The starting design is a nanobody that is modelled to meet its target, an AraC effector-binding domain-containing protein from Aphanomyces invadans, mainly through CDR3, with help from the other CDRs and the framework. Every structure and outcome here is computed: a structural prediction, rather than an experiment, decides how each variant fares.

Target sequence: MAKRLAYTITHAPQRLIAGLQTRATIGPCAAIHELWHQFCSNVGAKQSYGVCYDFMDGVYTYLAGLDVKVGEPLPDGWVSIAVPEQSFAVFEHNGDLSTISNTWSAIVDSDDGIKSIEGEAWDHSAPTLEVFPSNFKNGGGPVTIWIPLVPKAT

Starting nanobody: QVQLQESGGGLVQAGGSLRLSCAKSGRTDDIYLVGWFRQAPGKEREFVAAIRLSSGSTNYADSVKGRFTILRDKGMNTAYLQMNSLEPEDTAVYYCAATRLPRFYPGTKPFWGQGTQVTVSS

Predicted starting complex, target first:
């Protein structure tokens, strides 16, 4: 059997994610690297997120953040975004974090990626996520890429 | 595989115009979006403009709106960037990019050209 790009489909409740953000574009991006450098002391052993939203073709907002509760006071300079209740295709990234773009490309281009999902399509109106699991710095589980889904019109 | 070839860069005086071309070849029939990015010395690459090949709809970075126009030919094999009212701040290497997605998503690897230098002198 040829190896498949591993994914699961999961339904997730709405979550509120807060942290620091920047405008970014595709490719190597010092702004995202600097953002995580500034933010990482807040993470500890917690699950953290890279939330990509507010897209205009080649520009988007990247938020480095954590789960927060509604009404929770936020540190100065933090912003929050609601990620809606939604189904996601959750793709594992295997390998070093520096190669995460290979997993993104496989999601798009391989027959085992987003093309293999029946009945649902990539919801381009919703945020996409990079999810860094609990204890990621200490060898926690793999980073996952969460692609929001919407039913195909039929 | 998709190959992109830029041309049309060069030296121009402030207030002048240039037209960049991006010819695409290879397996291109499912390319959805073509765009231009630029990178000035010491700066990050930034988005300039994009065009959806099927609909012809466009988006522009605020810094170039009203001065730059992205165009496509009838065959959809070549995209152009018409750059008018050029300013010294427009000096950069300009890169053509293409993707099968409705936008240039973070983390993905679009098809890239080699880049063409645009230099705007005062």
């Amino acid at each position: 059997m040829a190896k498949r790009l591993a994914y699961t489909i999961t339904h997730a409740p709405q979550r509120l994610i807060a942290g620091l953000q920047t405008r970014a574009t595709i490719g190597p991006c010092a702004a995202i690297h600097e953002l995580w450098h500034q933010f990482c002391s807040n993470v500890g052993a917690k699950q953290s997120y890279g939330v990509c939203y507010d897209f205009m073709d080649g520009v988007y907002t990247y938020l480095a953040g954590l789960d927060v509760k509604v009404g929770e006071p936020l540190p100065d300079g933090w912003v929050s975004i609601a990620v809606p209740e939604q189904s996601f295709a959750v793709f594992e990234h295997n390998g070093d974090l520096s190669t995460i773009s290979n997993t993104w490309s496989a999601i798009v281009d391989s027959d085992d990626g987003i093309k293999s999902i029946e009945g649902e399509a990539w919801d381009h109106s919703a945020p996409t996520l990079e999810v860094f699991p609990s204890n990621f710095k200490n060898g926690g589980g793999p980073v996952t890429i969460w692609i929001p889904l919407v039913p195909k019109a039929t | 595989q998709v190959q992109l070839q830029e041309s049309g860069g060069g030296l121009v005086q402030a207030g002048g115009s240039l037209r960049l071309s991006c010819a695409k070849s290879g397996r291109t029939d499912d390319i959805y979006l073509v765009g231009w990015f630029r990178q000035a010395p010491g700066k990050e690459r930034e988005f300039v403009a994009a065009i959806r090949l099927s609909s012809g709809s466009t988006n522009y970075a605020d810094s170039v709106k009203g001065r730059f126009t992205i165009l496509r030919d009838k065959g959809m094999n070549t995209a152009y960037l018409q750059m008018n009212s050029l300013e010294p701040e427009d000096t950069a290497v300009y890169y053509c990019a293409a993707t099968r997605l409705p936008r240039f998503y973070p983390g993905t690897k679009p098809f890239w050209g080699q880049g063409t230098q645009v230099t705007v002198s005062s």

Residues are numbered sequentially along each chain, not by an antibody scheme. CDR3 lies across the target's Ile26, Phe55, Trp104, Trp122 and His124. Binder Leu33, Phe47, Arg52 and Asn59 gather around a target loop bearing Asp57, while framework Phe37 and Trp112 rest on target Ile26. Each variant makes substitutions in the incumbent, the best design so far, and is compared with it.

## Variant 1: A50I

Binder Ala50, in CDR2, packs against target Asp57. A50I replaces its methyl group with a branched hydrocarbon.

The substitution is predicted to be deleterious, and the complex no longer has a reliable pose. Isoleucine may be too bulky and greasy to sit beside the aspartate.

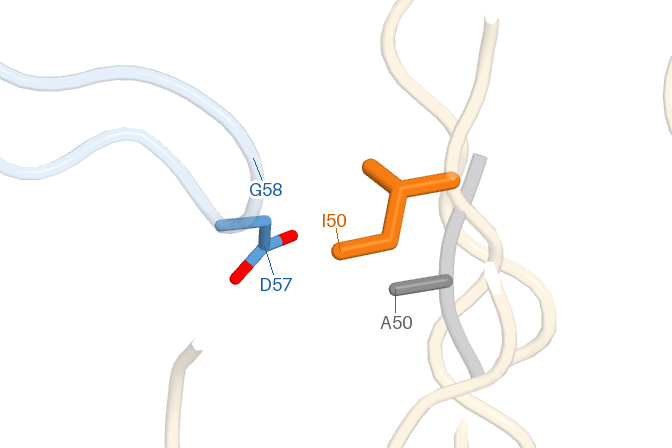
A50I near target Asp57 and Gly58, with the old side chain gray, the new one orange and target residues blue. Dashes in these pictures mark polar contacts in a single prediction; some don't hold up in repeat predictions, and the text doesn't count them.

## Variant 2: P102Y

P102Y puts an aromatic residue in place of CDR3 Pro102, which leans on target His124.

This variant is expected to be a weaker binder, and its placement is uncertain. Proline restricts the backbone, so losing it may loosen the loop.

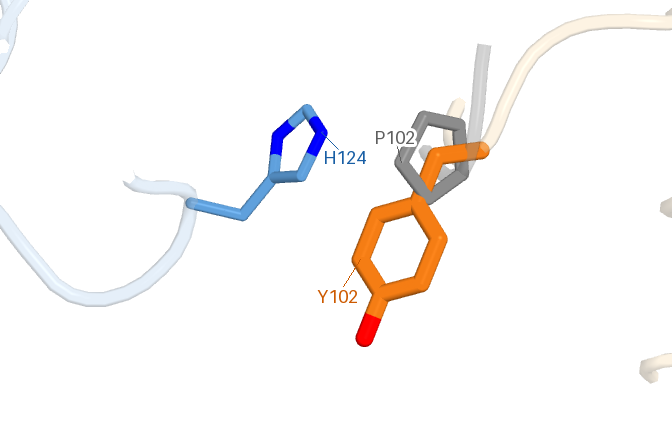
P102Y beside target His124.

## Variant 3: T108Q

CDR3 Thr108 rests against Trp104 on a target helix. T108Q makes it longer while keeping it polar.

The change is predicted to be harmful, and no dependable binding mode emerges. In this arrangement, a compact side chain may fit better against the tryptophan.

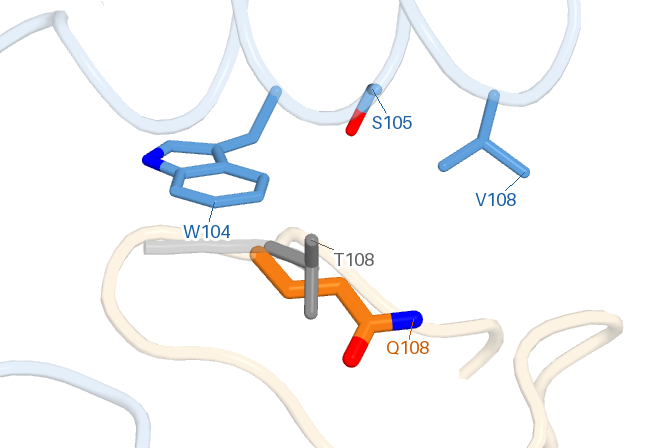
T108Q with target Trp104, Ser105 and Val108.

## Variant 4: K109E

K109E reverses the charge of CDR3 Lys109, which touches target Ser101, hydrogen-bonds to target Asn102 and uses its backbone to bond to target Ser105.

A much weaker binder is expected, with no trustworthy pose. Glutamate's carboxylate cannot donate hydrogen bonds as lysine does, which may undo the attachment to this helix.

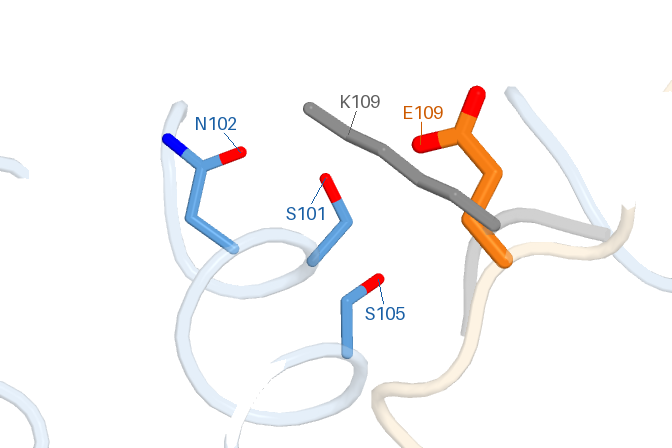
K109E, laid onto the earlier design's pose, with target Ser101, Asn102 and Ser105.

## Variant 5: P106I and K109W

CDR3 Pro106 nestles against target Cys52, Phe55 and Tyr60, while binder Lys109 holds the helix around target Asn102. P106I and K109W put larger hydrophobic residues at both positions.

Together they are predicted to be strongly deleterious, and the nanobody cannot be placed with confidence. Lost loop rigidity or lost polar contacts could be responsible, but the pair cannot be separated.

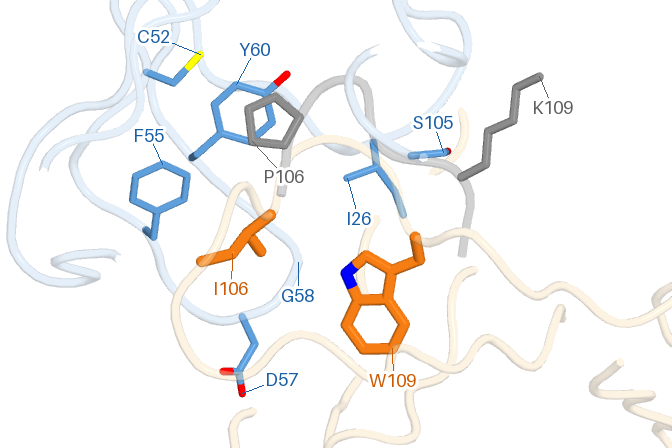
P106I and K109W, laid onto the earlier design's pose, near target Cys52, Phe55, Tyr60 and Ser105.

## Variant 6: G107I

G107I adds a branched side chain to CDR3 Gly107, which only grazes target Ser101 and Trp104.

The result is expected to be a weaker binder, with an unresolved pose. Glycine can adopt backbone angles that isoleucine cannot, so it may matter more for loop shape than for contact.

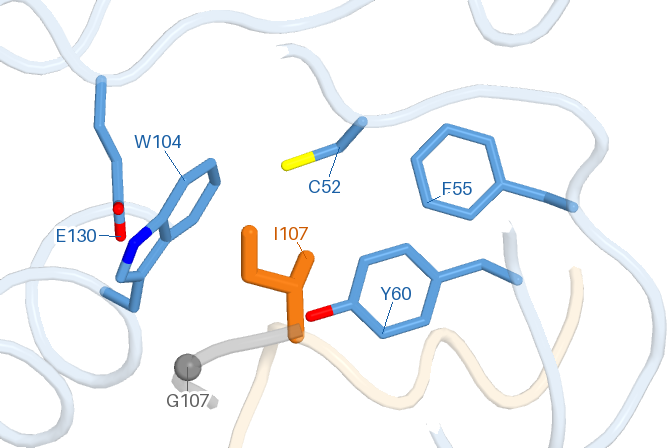
G107I among target Cys52, Phe55, Tyr60, Trp104 and Glu130.

## Variant 7: L101T and F104H

In CDR3, Leu101 packs against target Val108 and Trp122. Binder Phe104 lies on target Ile26, Asp57 and Gly58, with a backbone-to-backbone hydrogen bond to Asp57. L101T and F104H make both positions smaller and more polar.

The pair is predicted to be beneficial, and this variant becomes the incumbent.

The pose shifts. Thr101 just brushes target Val108, while His104 keeps the phenylalanine's packing partners, adds target Tyr60 and hydrogen-bonds to the backbone of target Met56 and Gly58. Binder Tyr32 gains a bond to target Asp57, and binder Asn59 now bonds to that residue's backbone. Binder Phe47 reaches target Thr25, while binder Glu44 and Ala50 lose contacts. A ring that can both pack and hydrogen-bond plausibly suits this loop, although neither substitution can be credited alone.

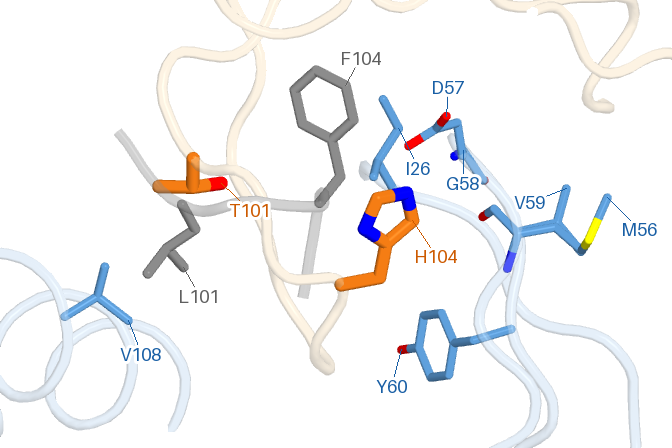
F104H and L101T with target Ile26, Met56, Asp57, Gly58, Tyr60 and Val108.

## Variant 8: H104Y

H104Y enlarges the binder ring that packs between target Ile26 and Tyr60 and bonds to the backbone of target Met56 and Gly58.

Tyrosine is predicted to be harmful. It adds packing against target Phe55, but the backbone bonds disappear, as does binder Tyr32's bond to target Asp57. Well-placed polar atoms seem to count for more here than extra surface.

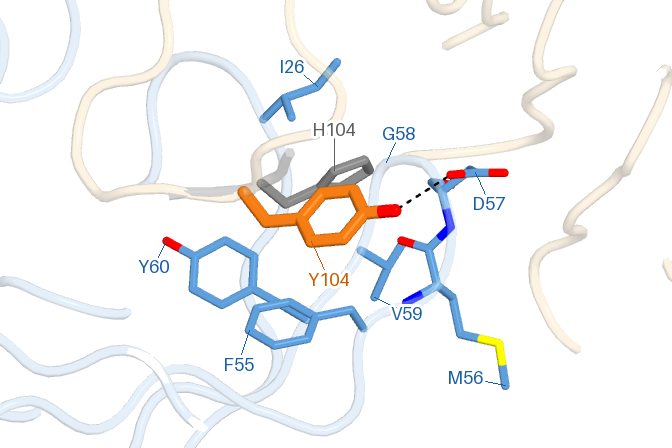
H104Y with target Ile26, Phe55, Met56, Gly58 and Tyr60.

## Variant 9: R103Y

CDR3 Arg103 now lies against target Trp122 and His124, hydrogen-bonding to the latter. R103Y trades its charged chain for an aromatic ring.

This variant is expected to be a stronger binder and takes over as the incumbent. Tyr103 packs on the same residues without the hydrogen bond, and binder Tyr32 loses its bond to target Asp57. The gain may come from a rigid, uncharged ring suiting an aromatic patch.

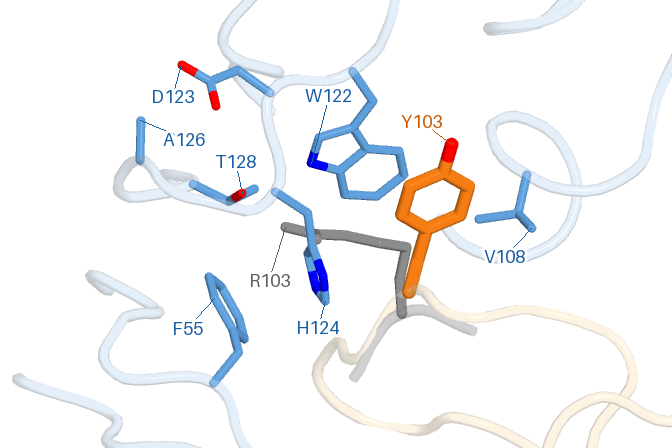
R103Y near target Val108, Trp122 and His124.

## Variant 10: Y103F

Y103F removes the hydroxyl from binder Tyr103, which sits on target Trp122 and His124.

The predicted effect is strongly deleterious. Phe103 keeps no consistent contact with the target, while binder Pro106 gains one with target Glu130. The ring seems to lose its seat, but the contacts do not explain why, since the hydroxyl had no evident bond to the target.

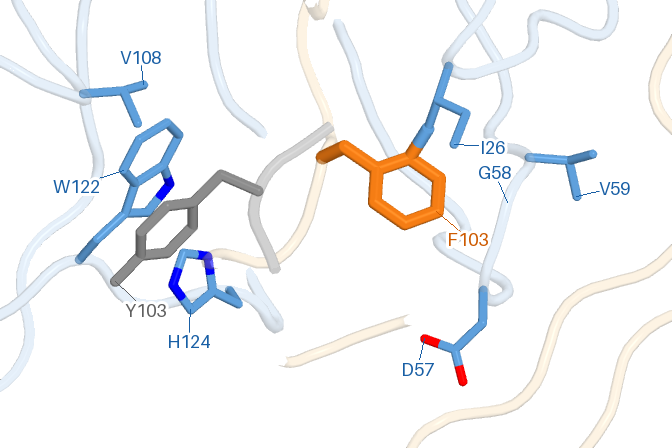
Y103F with target Val108, Trp122 and His124.

## Variant 11: T108Q

T108Q returns in a different setting. Binder Thr108 now packs against target Ile26, and its backbone hydrogen-bonds to that of target Gly27.

This time the substitution is predicted to be helpful, and it joins the incumbent. Gln108 keeps the same contacts, and the backbone of binder His104 gains a bond to target His124, so CDR3 may settle more favorably. The contrast with variant 3 suggests that a substitution is worth retesting once the pose has moved.

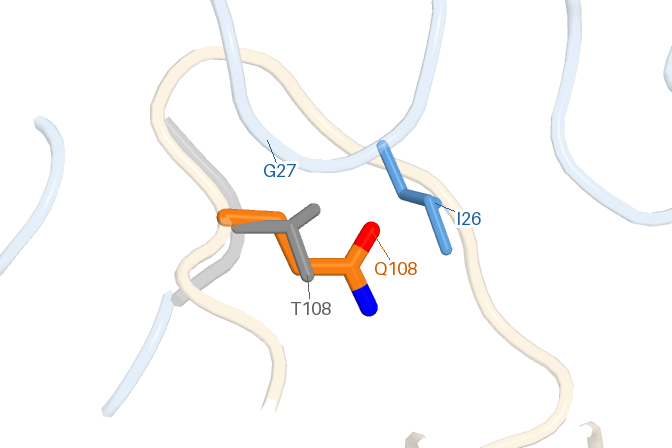
T108Q beside target Ile26 and Gly27.

## Variant 12: Y105F

CDR3 Tyr105 lies along the target helix at Trp104, Ser105 and Val108. Y105F deletes its hydroxyl.

The change is predicted to be neutral, so the incumbent stays. Phe105 packs on the same residues, suggesting that the ring does the work. Binder Tyr103 gains contact with target Val108, and binder Glu44 moves away from the like-charged target Glu34, with no clear net benefit.

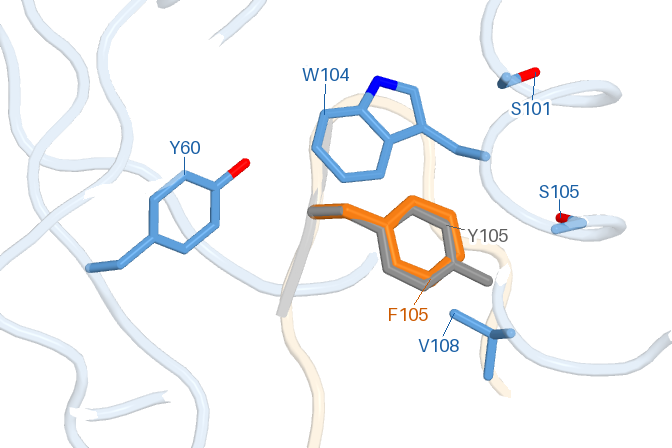
Y105F against target Trp104, Ser105 and Val108.

## Variant 13: N59D and Y105D

CDR2 Asn59 hydrogen-bonds to the backbone of target Asp57, and binder Tyr105 covers the helix at target Trp104 and Val108. N59D and Y105D make both acidic.

This combination is expected to be a far weaker binder, and no convincing pose remains. Asp59 could be repelled by target Asp57, while Asp105 replaces a packing ring with a charge. Either or both may be to blame.

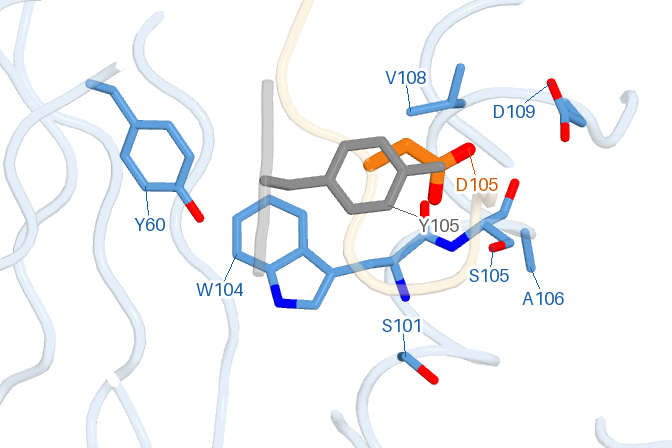
Y105D, laid onto the earlier design's pose, with target Trp104, Ser105, Val108 and Asp109.

## Variant 14: H104Y

H104Y is tested on the newer incumbent. Here binder His104 packs against target Ile26, Phe55, Gly58 and Tyr60, bonds to the backbone of target Met56 and Gly58, and reaches target His124 through its own backbone.

Again the prediction is deleterious. Tyr104 keeps the Gly58 bond but loses those to Met56 and His124. New contacts elsewhere, including binder Ser57 bonding to target Asp57, do not compensate. Both tyrosine variants lack the Met56 bond, which hints that histidine's geometry fits this loop better.

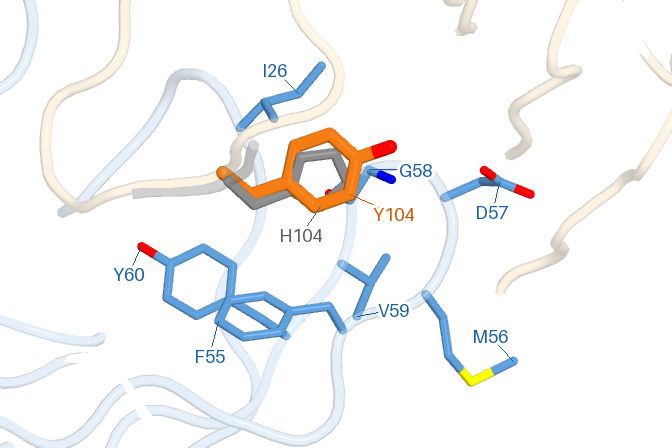
H104Y among target Ile26, Phe55, Met56, Gly58 and Tyr60.

## Variant 15: P110Y

Binder Pro110, near the end of CDR3, sits against target Gly27. P110Y introduces a large ring and frees the backbone.

It is predicted to be very harmful. Tyr110 packs on target Ile26 instead, and binder Phe37 loses its contact there. Binder Thr101 and His104 also lose packing, on target Val108 and Gly58 respectively. The tyrosine probably crowds this edge and unsettles the loop.

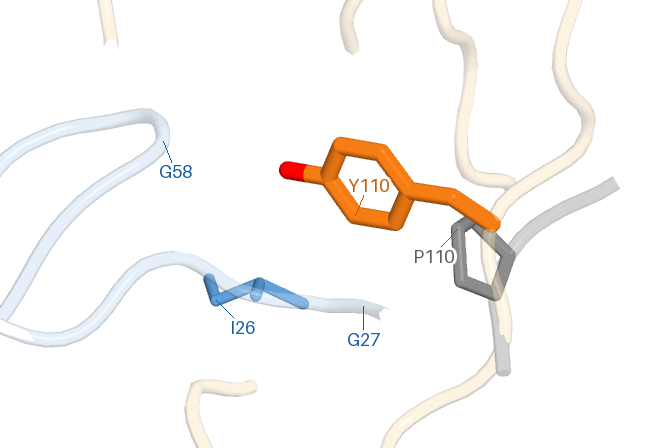
P110Y near target Ile26, Gly27 and Gly58.

## Variant 16: Y103F

Y103F is tried with Gln108 in place, where binder Tyr103 touches target Ile114 as well as Trp122 and His124.

Now the substitution is predicted to be harmless but no improvement, and Tyr103 is kept. Phe103 stays on Trp122 and His124, exchanging Ile114 for target Val108. The hydroxyl is therefore not always needed. Gln108 is the only sequence difference from variant 10, and it may help the loop hold the ring in place.

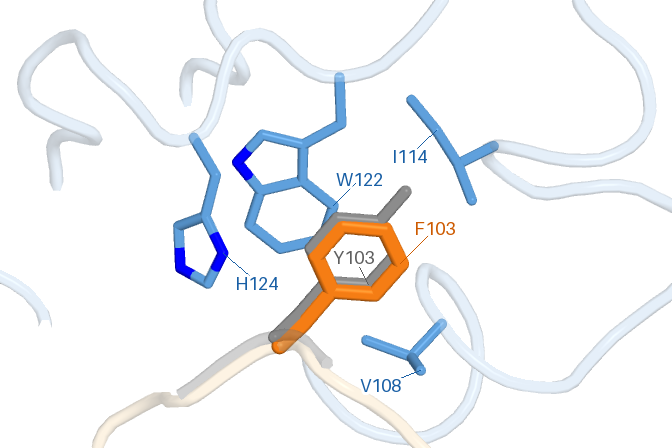
Y103F with target Val108, Ile114, Trp122 and His124.

## Variant 17: P106A

Binder Pro106 now sits among target Ile32, Cys52, Tyr62 and Trp104. P106A reduces its ring to a methyl group.

A much weaker binder is expected, and the predicted placement becomes unreliable. Proline likely both fills this hydrophobic pocket and stiffens CDR3, and alanine does neither as well.

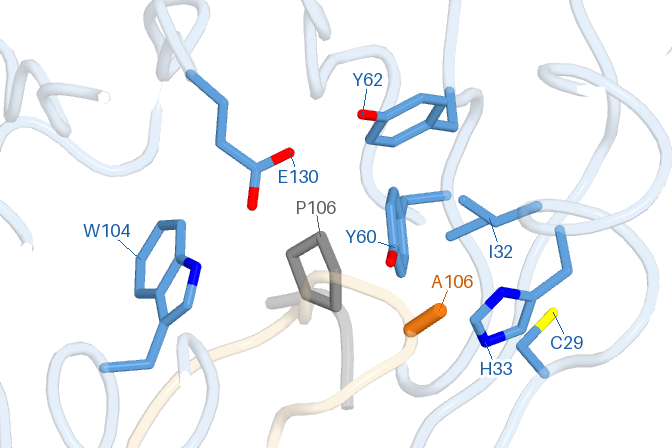
P106A near target Ile32, Tyr60, Tyr62 and Trp104.

## Variant 18: R52G and Y103F

CDR2 Arg52 packs against target Asp57 and forms a salt bridge with it, while binder Tyr103 rests on target Ile114, Trp122 and His124. R52G removes the arginine side chain, and Y103F removes the hydroxyl.

The pair is predicted to be deleterious. Gly52 hardly reaches target Asp57, although binder Ser57 picks up a bond to it. Phe103 keeps Trp122 and His124, but binder His104 loses its backbone bond to target His124. Because Y103F alone is predicted to be neutral on this incumbent, the lost salt bridge is the likelier cause.

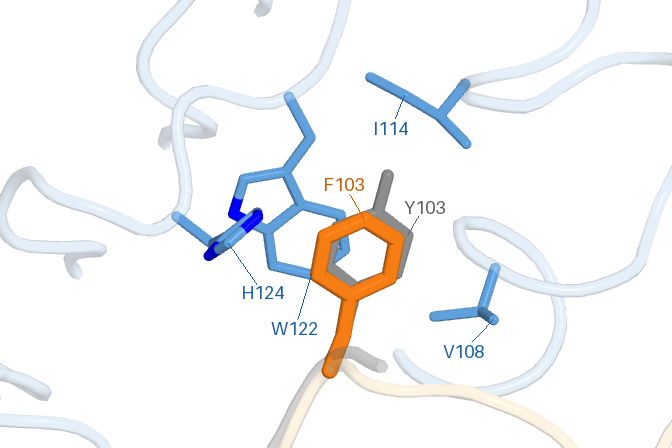
Y103F beside target Val108, Ile114, Trp122 and His124.

## What this target wants

The best design overall is variant 11, which carries L101T, R103Y, F104H and T108Q. It has a confidently modelled interface and is expected to be a much stronger binder than the starting nanobody.

Final nanobody: QVQLQESGGGLVQAGGSLRLSCAKSGRTDDIYLVGWFRQAPGKEREFVAAIRLSSGSTNYADSVKGRFTILRDKGMNTAYLQMNSLEPEDTAVYYCAATRTPYHYPGQKPFWGQGTQVTVSS

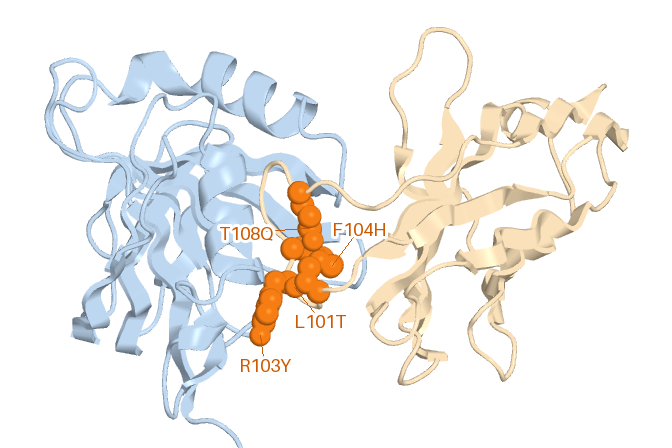
The final complex, with the target pale blue, the binder pale orange and the side chains that differ from the start as orange spheres.

The predictions favor a CDR3 that presents a run of rings, each with its own job. Binder position 103 wants an aromatic residue on target Trp122 and His124, with tyrosine more dependable than phenylalanine. Position 104 favors histidine, which packs near target Ile26 and Tyr60 while bonding to the backbone of Met56 and Gly58. Position 105 accepts tyrosine or phenylalanine against the target helix, and position 106 favors proline in the adjoining hydrophobic pocket.

Around this core, the predictions favor glutamine at binder position 108 in the shifted pose, and a compact Pro110 against target Gly27. Binder Arg52 supplies a positive charge for target Asp57, and Asn59 bonds to its backbone. Framework Phe37, Phe47 and Trp112 provide aromatic packing along target Thr25 to Pro28. Thr101 is carried forward, though its own contribution is untested.

The predictions argue against added bulk at binder positions 50, 102, 107 and 110, against replacing the CDR3 prolines, and against tyrosine at 104. They also disfavor a negative charge at 109 in the starting pose, and acids at 59 and 105 together.